The starting design is an antibody Fv set against an addiction module antitoxin from Cyanobacteriota. Every structure and binding outcome described here is a computational prediction, and none comes from an assay.

Target sequence: MTDETPQIQILFSDEFKTRLRTLIKRYRSIRTDLKPLLDELQSGNLIGDQIPGTGYTVFKVRLKNSDIQKGKSGGYRVIYQLRGDTYILLVVIYSKSDQDDIPANQIRDIIDRT

Starting design: VH: QVQLQESGPGLVKPSETLSLTCTVSGFSVTKFSLHWVRQAPGKGLEWLGVITHHGKTNYNTPFTSRLTISVDTSKNQFSLKLSSVTAADTAVYYCAREFVTSLLHWGQGTLVTVSS VL: EIVLTQSPDFQSVTPKEKVTITCRASQSVEAALHWYQQKPDQSPKLLIKHANILQSGIPSRFSGSGSGTDFTLTINSLEAEDAATYYCQQSFSSPWTFGQGTKLEIK

Residues are numbered sequentially along each chain, not by an antibody scheme. Binder residues are marked VH or VL.

In the starting model, CDR-H3 lies across the target's N-terminal stretch and the segment from Ser43 to Leu46, while CDR-H2 meets the target's helical Glu40. On the VL side, CDR-L1 touches target Pro52, and CDR-L2 rests against Thr57 and the region from Leu82 to Asp85. This design is the first reference, and a mutant replaces the reference only when predicted to bind better.

The mutation VH Thr101 to Phe, in CDR-H3, gives a mutant predicted to bind far worse. The threonine rests against target Leu46, whereas the mutant cannot be placed with confidence. A broad, rigid ring may fit poorly here, though there are no reliable contacts to confirm it.

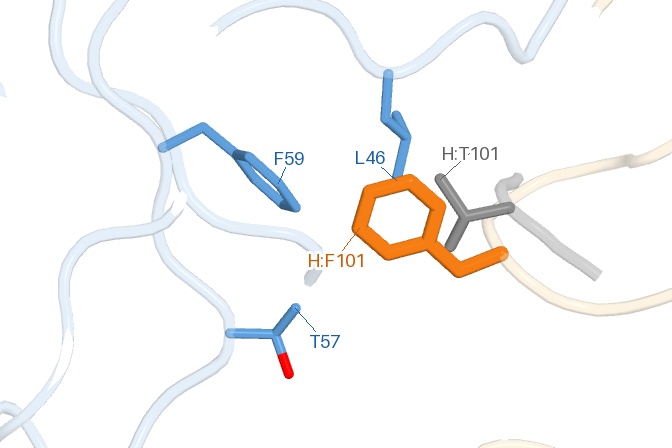
VH Thr101 to Phe near target Leu46, Thr57 and Phe59, with the old side chain gray, the new one orange and target residues blue. Here and below, any dashes link polar atoms that lie close in one sampled model; the discussion ignores those that don't recur across predictions.

With VH Phe32 to Leu, in CDR-H1, the design is inferior by the score. The ring only grazes target Ser43 and Asn45, and leucine keeps no consistent contact. VH Arg97 gains a hydrogen bond to the Ser43 backbone, but VH Val2, Leu104 and His105 lose contacts with the target's N-terminal stretch. The ring may therefore help to position its neighbours.

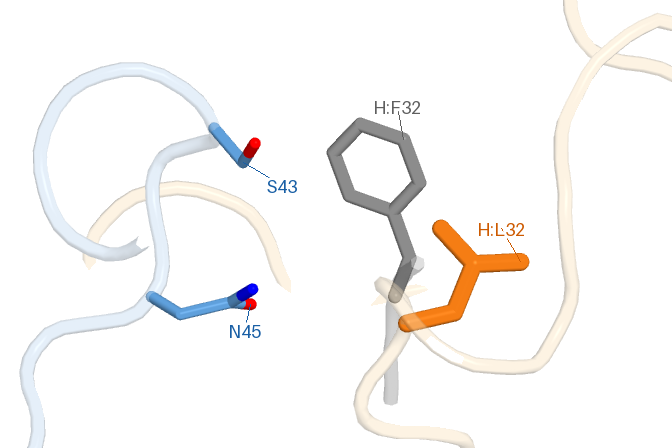
VH Phe32 to Leu, with target Ser43 and Asn45.

Changing VL Ala32 to Ser, in CDR-L1, leaves predicted binding about the same. Alanine scarcely reaches target Gln50, while the serine hydrogen-bonds to it. Elsewhere, VH His105 stops packing against target Asp3. The new bond may do little more than replace one to water, and alanine stays.

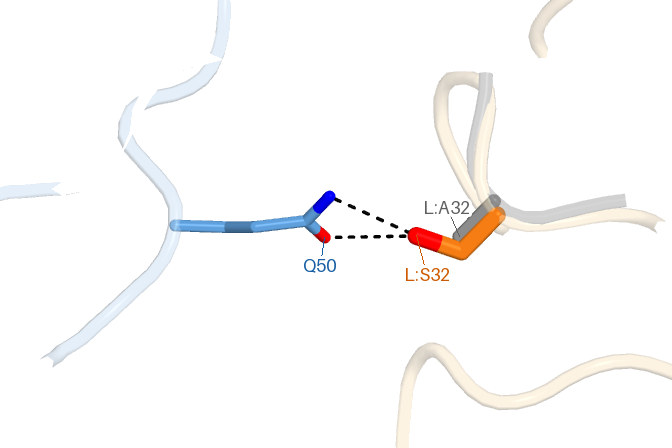
VL Ala32 to Ser, beside target Gln50.

VH Phe99 to Asn, in CDR-H3, makes the design far less likely to bind, by the model. The phenyl ring spans target Thr5, Pro6, Ile8, Ser43 and Gly44, bridging separate parts of the chain. No dependable pose emerges for the mutant, plausibly because a small polar amide cannot cover that surface.

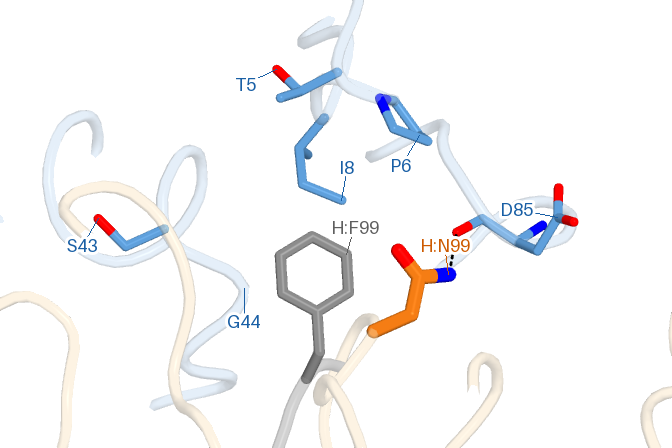
VH Phe99 to Asn, among target Thr5, Pro6, Ile8, Ser43 and Gly44.

The CDR-L1 mutant VL Ala32 to Val is predicted to bind worse. Alanine lies just within reach of target Gln50, and with valine the model settles on no clear placement. Since serine is tolerated, the likely difficulty is a branched side chain in a space suited to small ones.

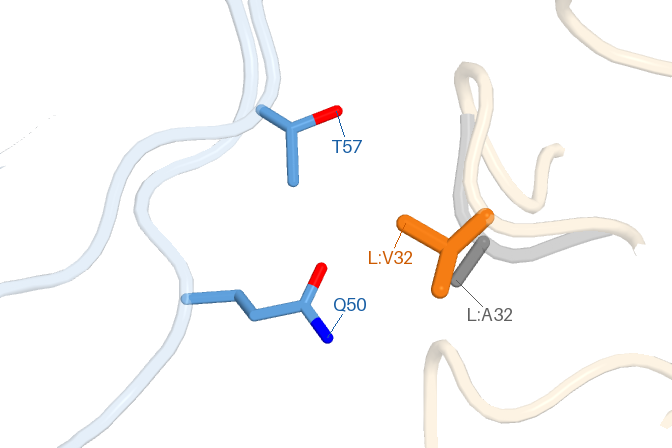
VL Ala32 to Val, with target Gln50 and Thr57.

VH Val100 to Asp, in CDR-H3, is far inferior by the score. The valine forms a main-chain hydrogen bond with target Gly44 and sets its side chain against Leu46 and Leu82. The mutant's pose is uncertain, but a carboxylate between those leucines would presumably shed water with little compensation.

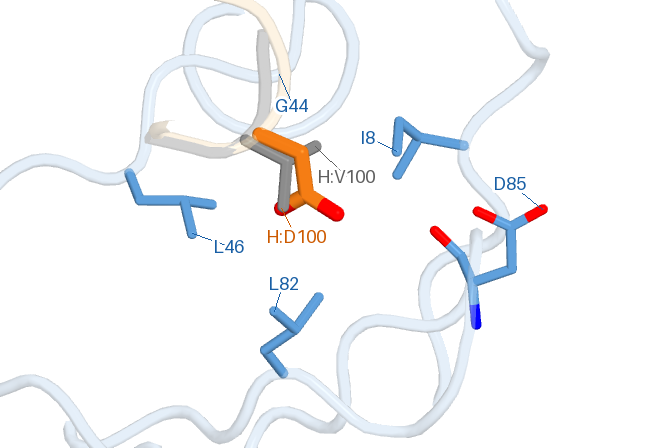
VH Val100 to Asp, laid onto the reference pose, with target Ile8, Gly44, Leu46 and Leu82.

With VH Thr101 to Lys, in CDR-H3, the design is predicted to bind better. Lysine keeps the contact with target Leu46 and extends to Phe59, on a strand. VH His105 trades its hydrogen bond to the target's Glu4 backbone for one to Thr5, and VL Lys49 loses its bond to the Asp85 backbone. A slender, flexible chain seems to reach nonpolar surface where the phenylalanine ring does not fit. This mutant becomes the reference.

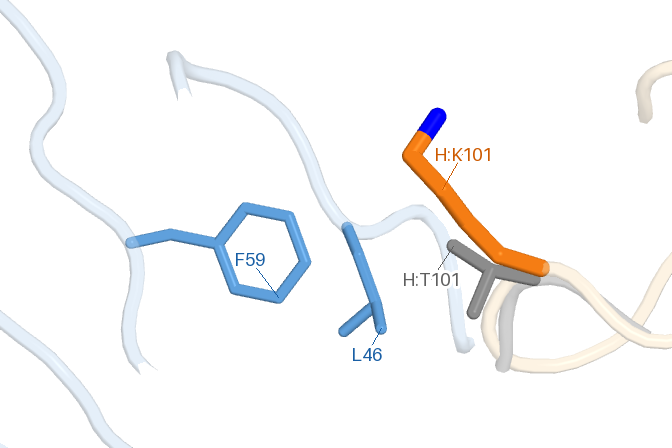
VH Thr101 to Lys, with target Leu46 and Phe59.

The framework mutation VL Lys49 to Tyr leaves the design less likely to bind, by the model. Lysine packs against target Asp85 and forms a salt bridge with it, whereas tyrosine lies against Leu82. The pose shifts, costing the hydrogen bond from VH Arg97 to target Thr5, along with the packing of VH Phe99 on Gly44 and VL Ile53 on Asp85. The charge pair probably helps hold the Fv in register.

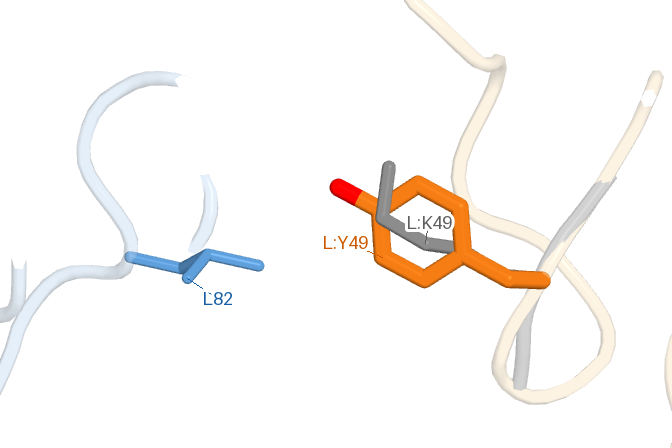
VL Lys49 to Tyr near target Leu82, with the old binder laid onto the new pose.

VL Glu30 to Ile, in CDR-L1, is superior by the score. Glutamate packs against target Pro52 alone, while isoleucine also engages Gln50, suggesting that this loop suits a nonpolar partner. Contacts at the target's N-terminus rearrange too: VH Val2 and His105 gain contacts with Glu4, while VH Phe99 and His105 lose theirs with Thr5. The isoleucine joins VH Lys101 in the reference.

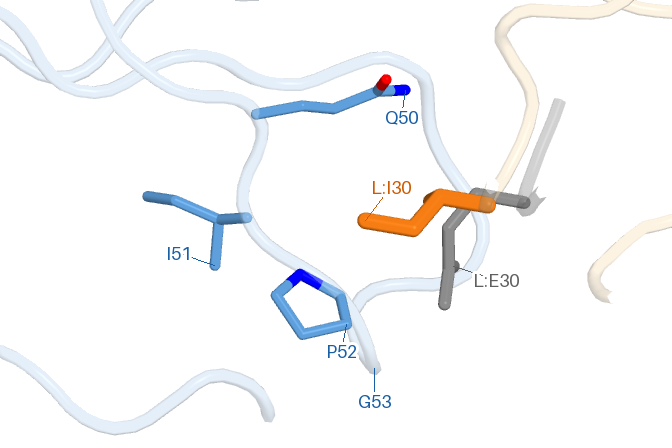
VL Glu30 to Ile, along target Gln50, Ile51, Pro52 and Gly53.

At the same position, VL Ile30 to Phe is predicted to bind far worse. The ring retains target Pro52 but gives up Gln50. VH Lys101 also loses target Phe59, and VH Val2 its packing on Asp3 and Glu4, although VH Phe32 and His105 pick up Ser43 and Thr5, respectively. Hydrophobicity alone appears insufficient, and the larger ring may disturb the fit well beyond its own site.

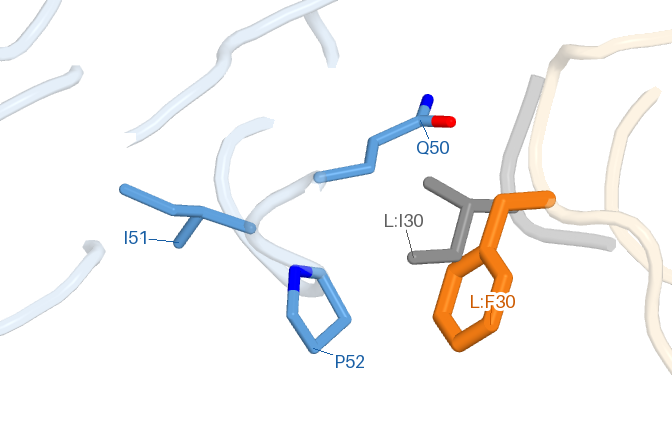
VL Ile30 to Phe, with target Gln50, Ile51 and Pro52.

Changing VL Ala31 to Met, in CDR-L1, makes the design more likely to bind, by the model. Alanine only brushes target Gln50 and Thr57. Methionine packs against Thr57, and its backbone hydrogen-bonds to Gln50, while VL Lys49 regains its bond to the target's Asp85 backbone. The longer side chain probably closes a gap and steadies the loop. The mutation is carried into the reference.

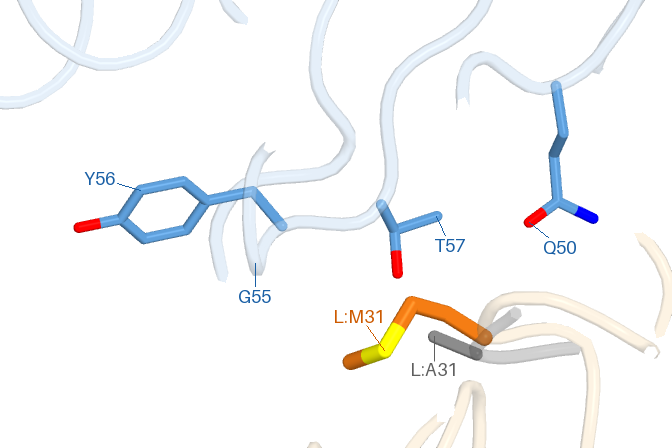
VL Ala31 to Met, with target Gln50, Gly55, Tyr56 and Thr57.

VH His105 to Met, in CDR-H3, is roughly equivalent by the score. Histidine hydrogen-bonds to the backbone of target Thr2 and Glu4 and leans on Asp3, whereas methionine merely skims Glu4, Thr5 and Pro6. Bonds to a possibly mobile terminus may be worth little. The reference keeps histidine.

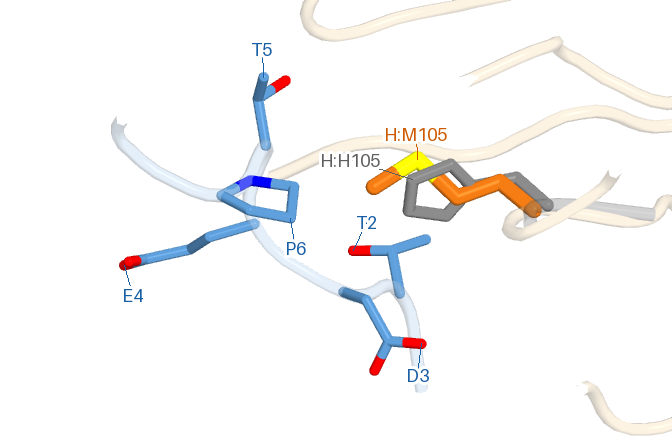
VH His105 to Met, beside target Thr2 through Pro6.

The CDR-H3 mutant VH Val100 to Tyr is predicted to bind about as well as the reference. Tyrosine preserves valine's contacts with target Gly44, Leu46 and Leu82, including the main-chain bond. It adds packing on Ile8, Leu41, Asn45 and Ile88, and a hydrogen bond to the Leu41 backbone. The contacts do not explain why this brings no advantage, and valine is retained.

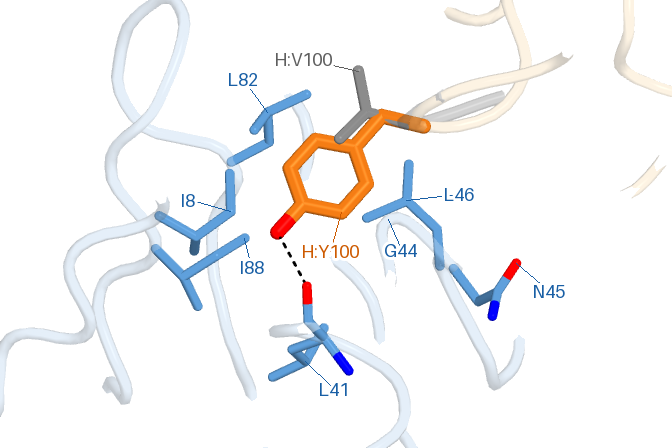
VH Val100 to Tyr, among target Ile8, Leu41, Gly44, Asn45, Leu46, Leu82 and Ile88.

With VL Phe92 to Leu, in CDR-L3, the design is about as likely to bind as before, by the model. Either side chain makes only glancing contact with target Gln50, consistent with a peripheral role. VL Met31 loses its packing on target Thr57, and the mutation is not adopted.

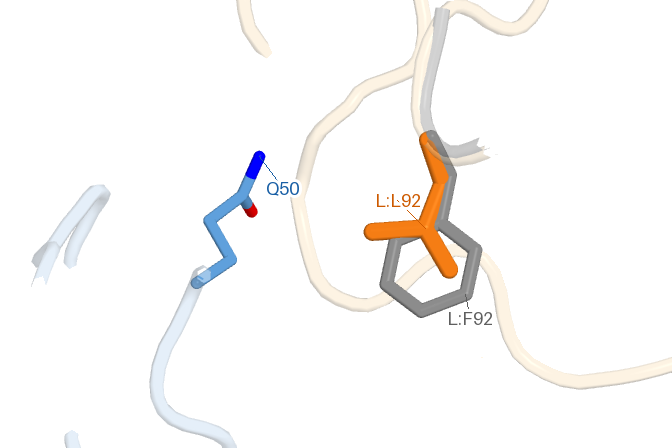
VL Phe92 to Leu, near target Gln50.

VL Val29 to Ile, in CDR-L1, leaves the score essentially unchanged. Both residues hardly reach target Gln50, so the added carbon apparently finds nothing to engage. VL Met31 again slips from target Thr57 without clear cost, which suggests that this contact is not the whole of methionine's benefit. The reference stands.

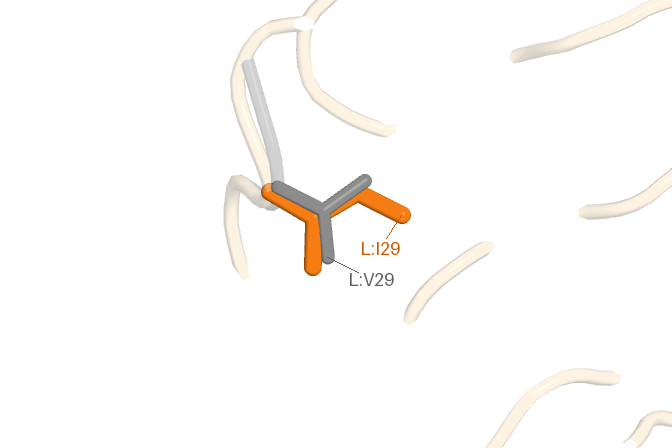
VL Val29 to Ile, with no target residue close enough to be drawn.

The highest-ranked design of the series combines VH Thr101 to Lys, VL Glu30 to Ile and VL Ala31 to Met. It is predicted to bind far better than the starting design, and its interface is modelled with confidence.

Final design: VH: QVQLQESGPGLVKPSETLSLTCTVSGFSVTKFSLHWVRQAPGKGLEWLGVITHHGKTNYNTPFTSRLTISVDTSKNQFSLKLSSVTAADTAVYYCAREFVKSLLHWGQGTLVTVSS VL: EIVLTQSPDFQSVTPKEKVTITCRASQSVIMALHWYQQKPDQSPKLLIKHANILQSGIPSRFSGSGSGTDFTLTINSLEAEDAATYYCQQSFSSPWTFGQGTKLEIK

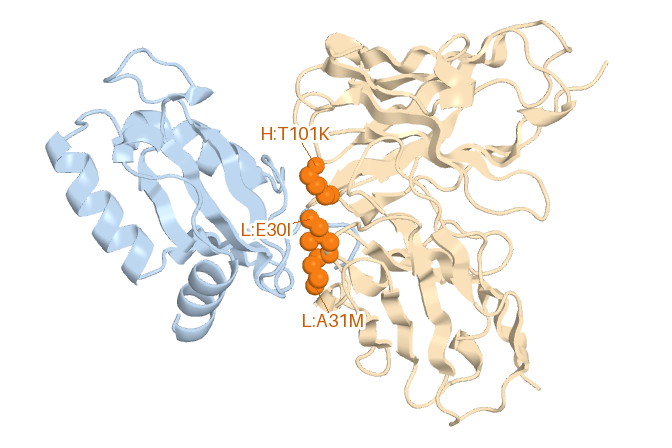
The whole final complex, with the target pale blue, the binder pale orange and the side chains that differ from the start as orange spheres.

Against this target, the predictions favor a largely nonpolar CDR-H3 contact surface. VH Phe99 bridges the target's N-terminal stretch and Gly44. VH position 100 bonds to the Gly44 backbone and covers Leu46 and Leu82, with valine or tyrosine serving about equally. VH position 101 does best with the long, flexible lysine, which reaches target Phe59, and VH position 32 prefers its aromatic ring to leucine.

On VL, the predictions favor an aliphatic isoleucine at 30 against target Gln50 to Pro52, methionine at 31, a small residue at 32, and lysine at 49 to pair with target Asp85. They disfavor a small polar residue at VH 99, an acid at VH 100, phenylalanine at VH 101 or VL 30, branching at VL 32, and trading the salt bridge for tyrosine packing. VH 105, VL 29 and VL 92 tolerate the substitutions tried, and added contacts do not by themselves ensure better predicted binding.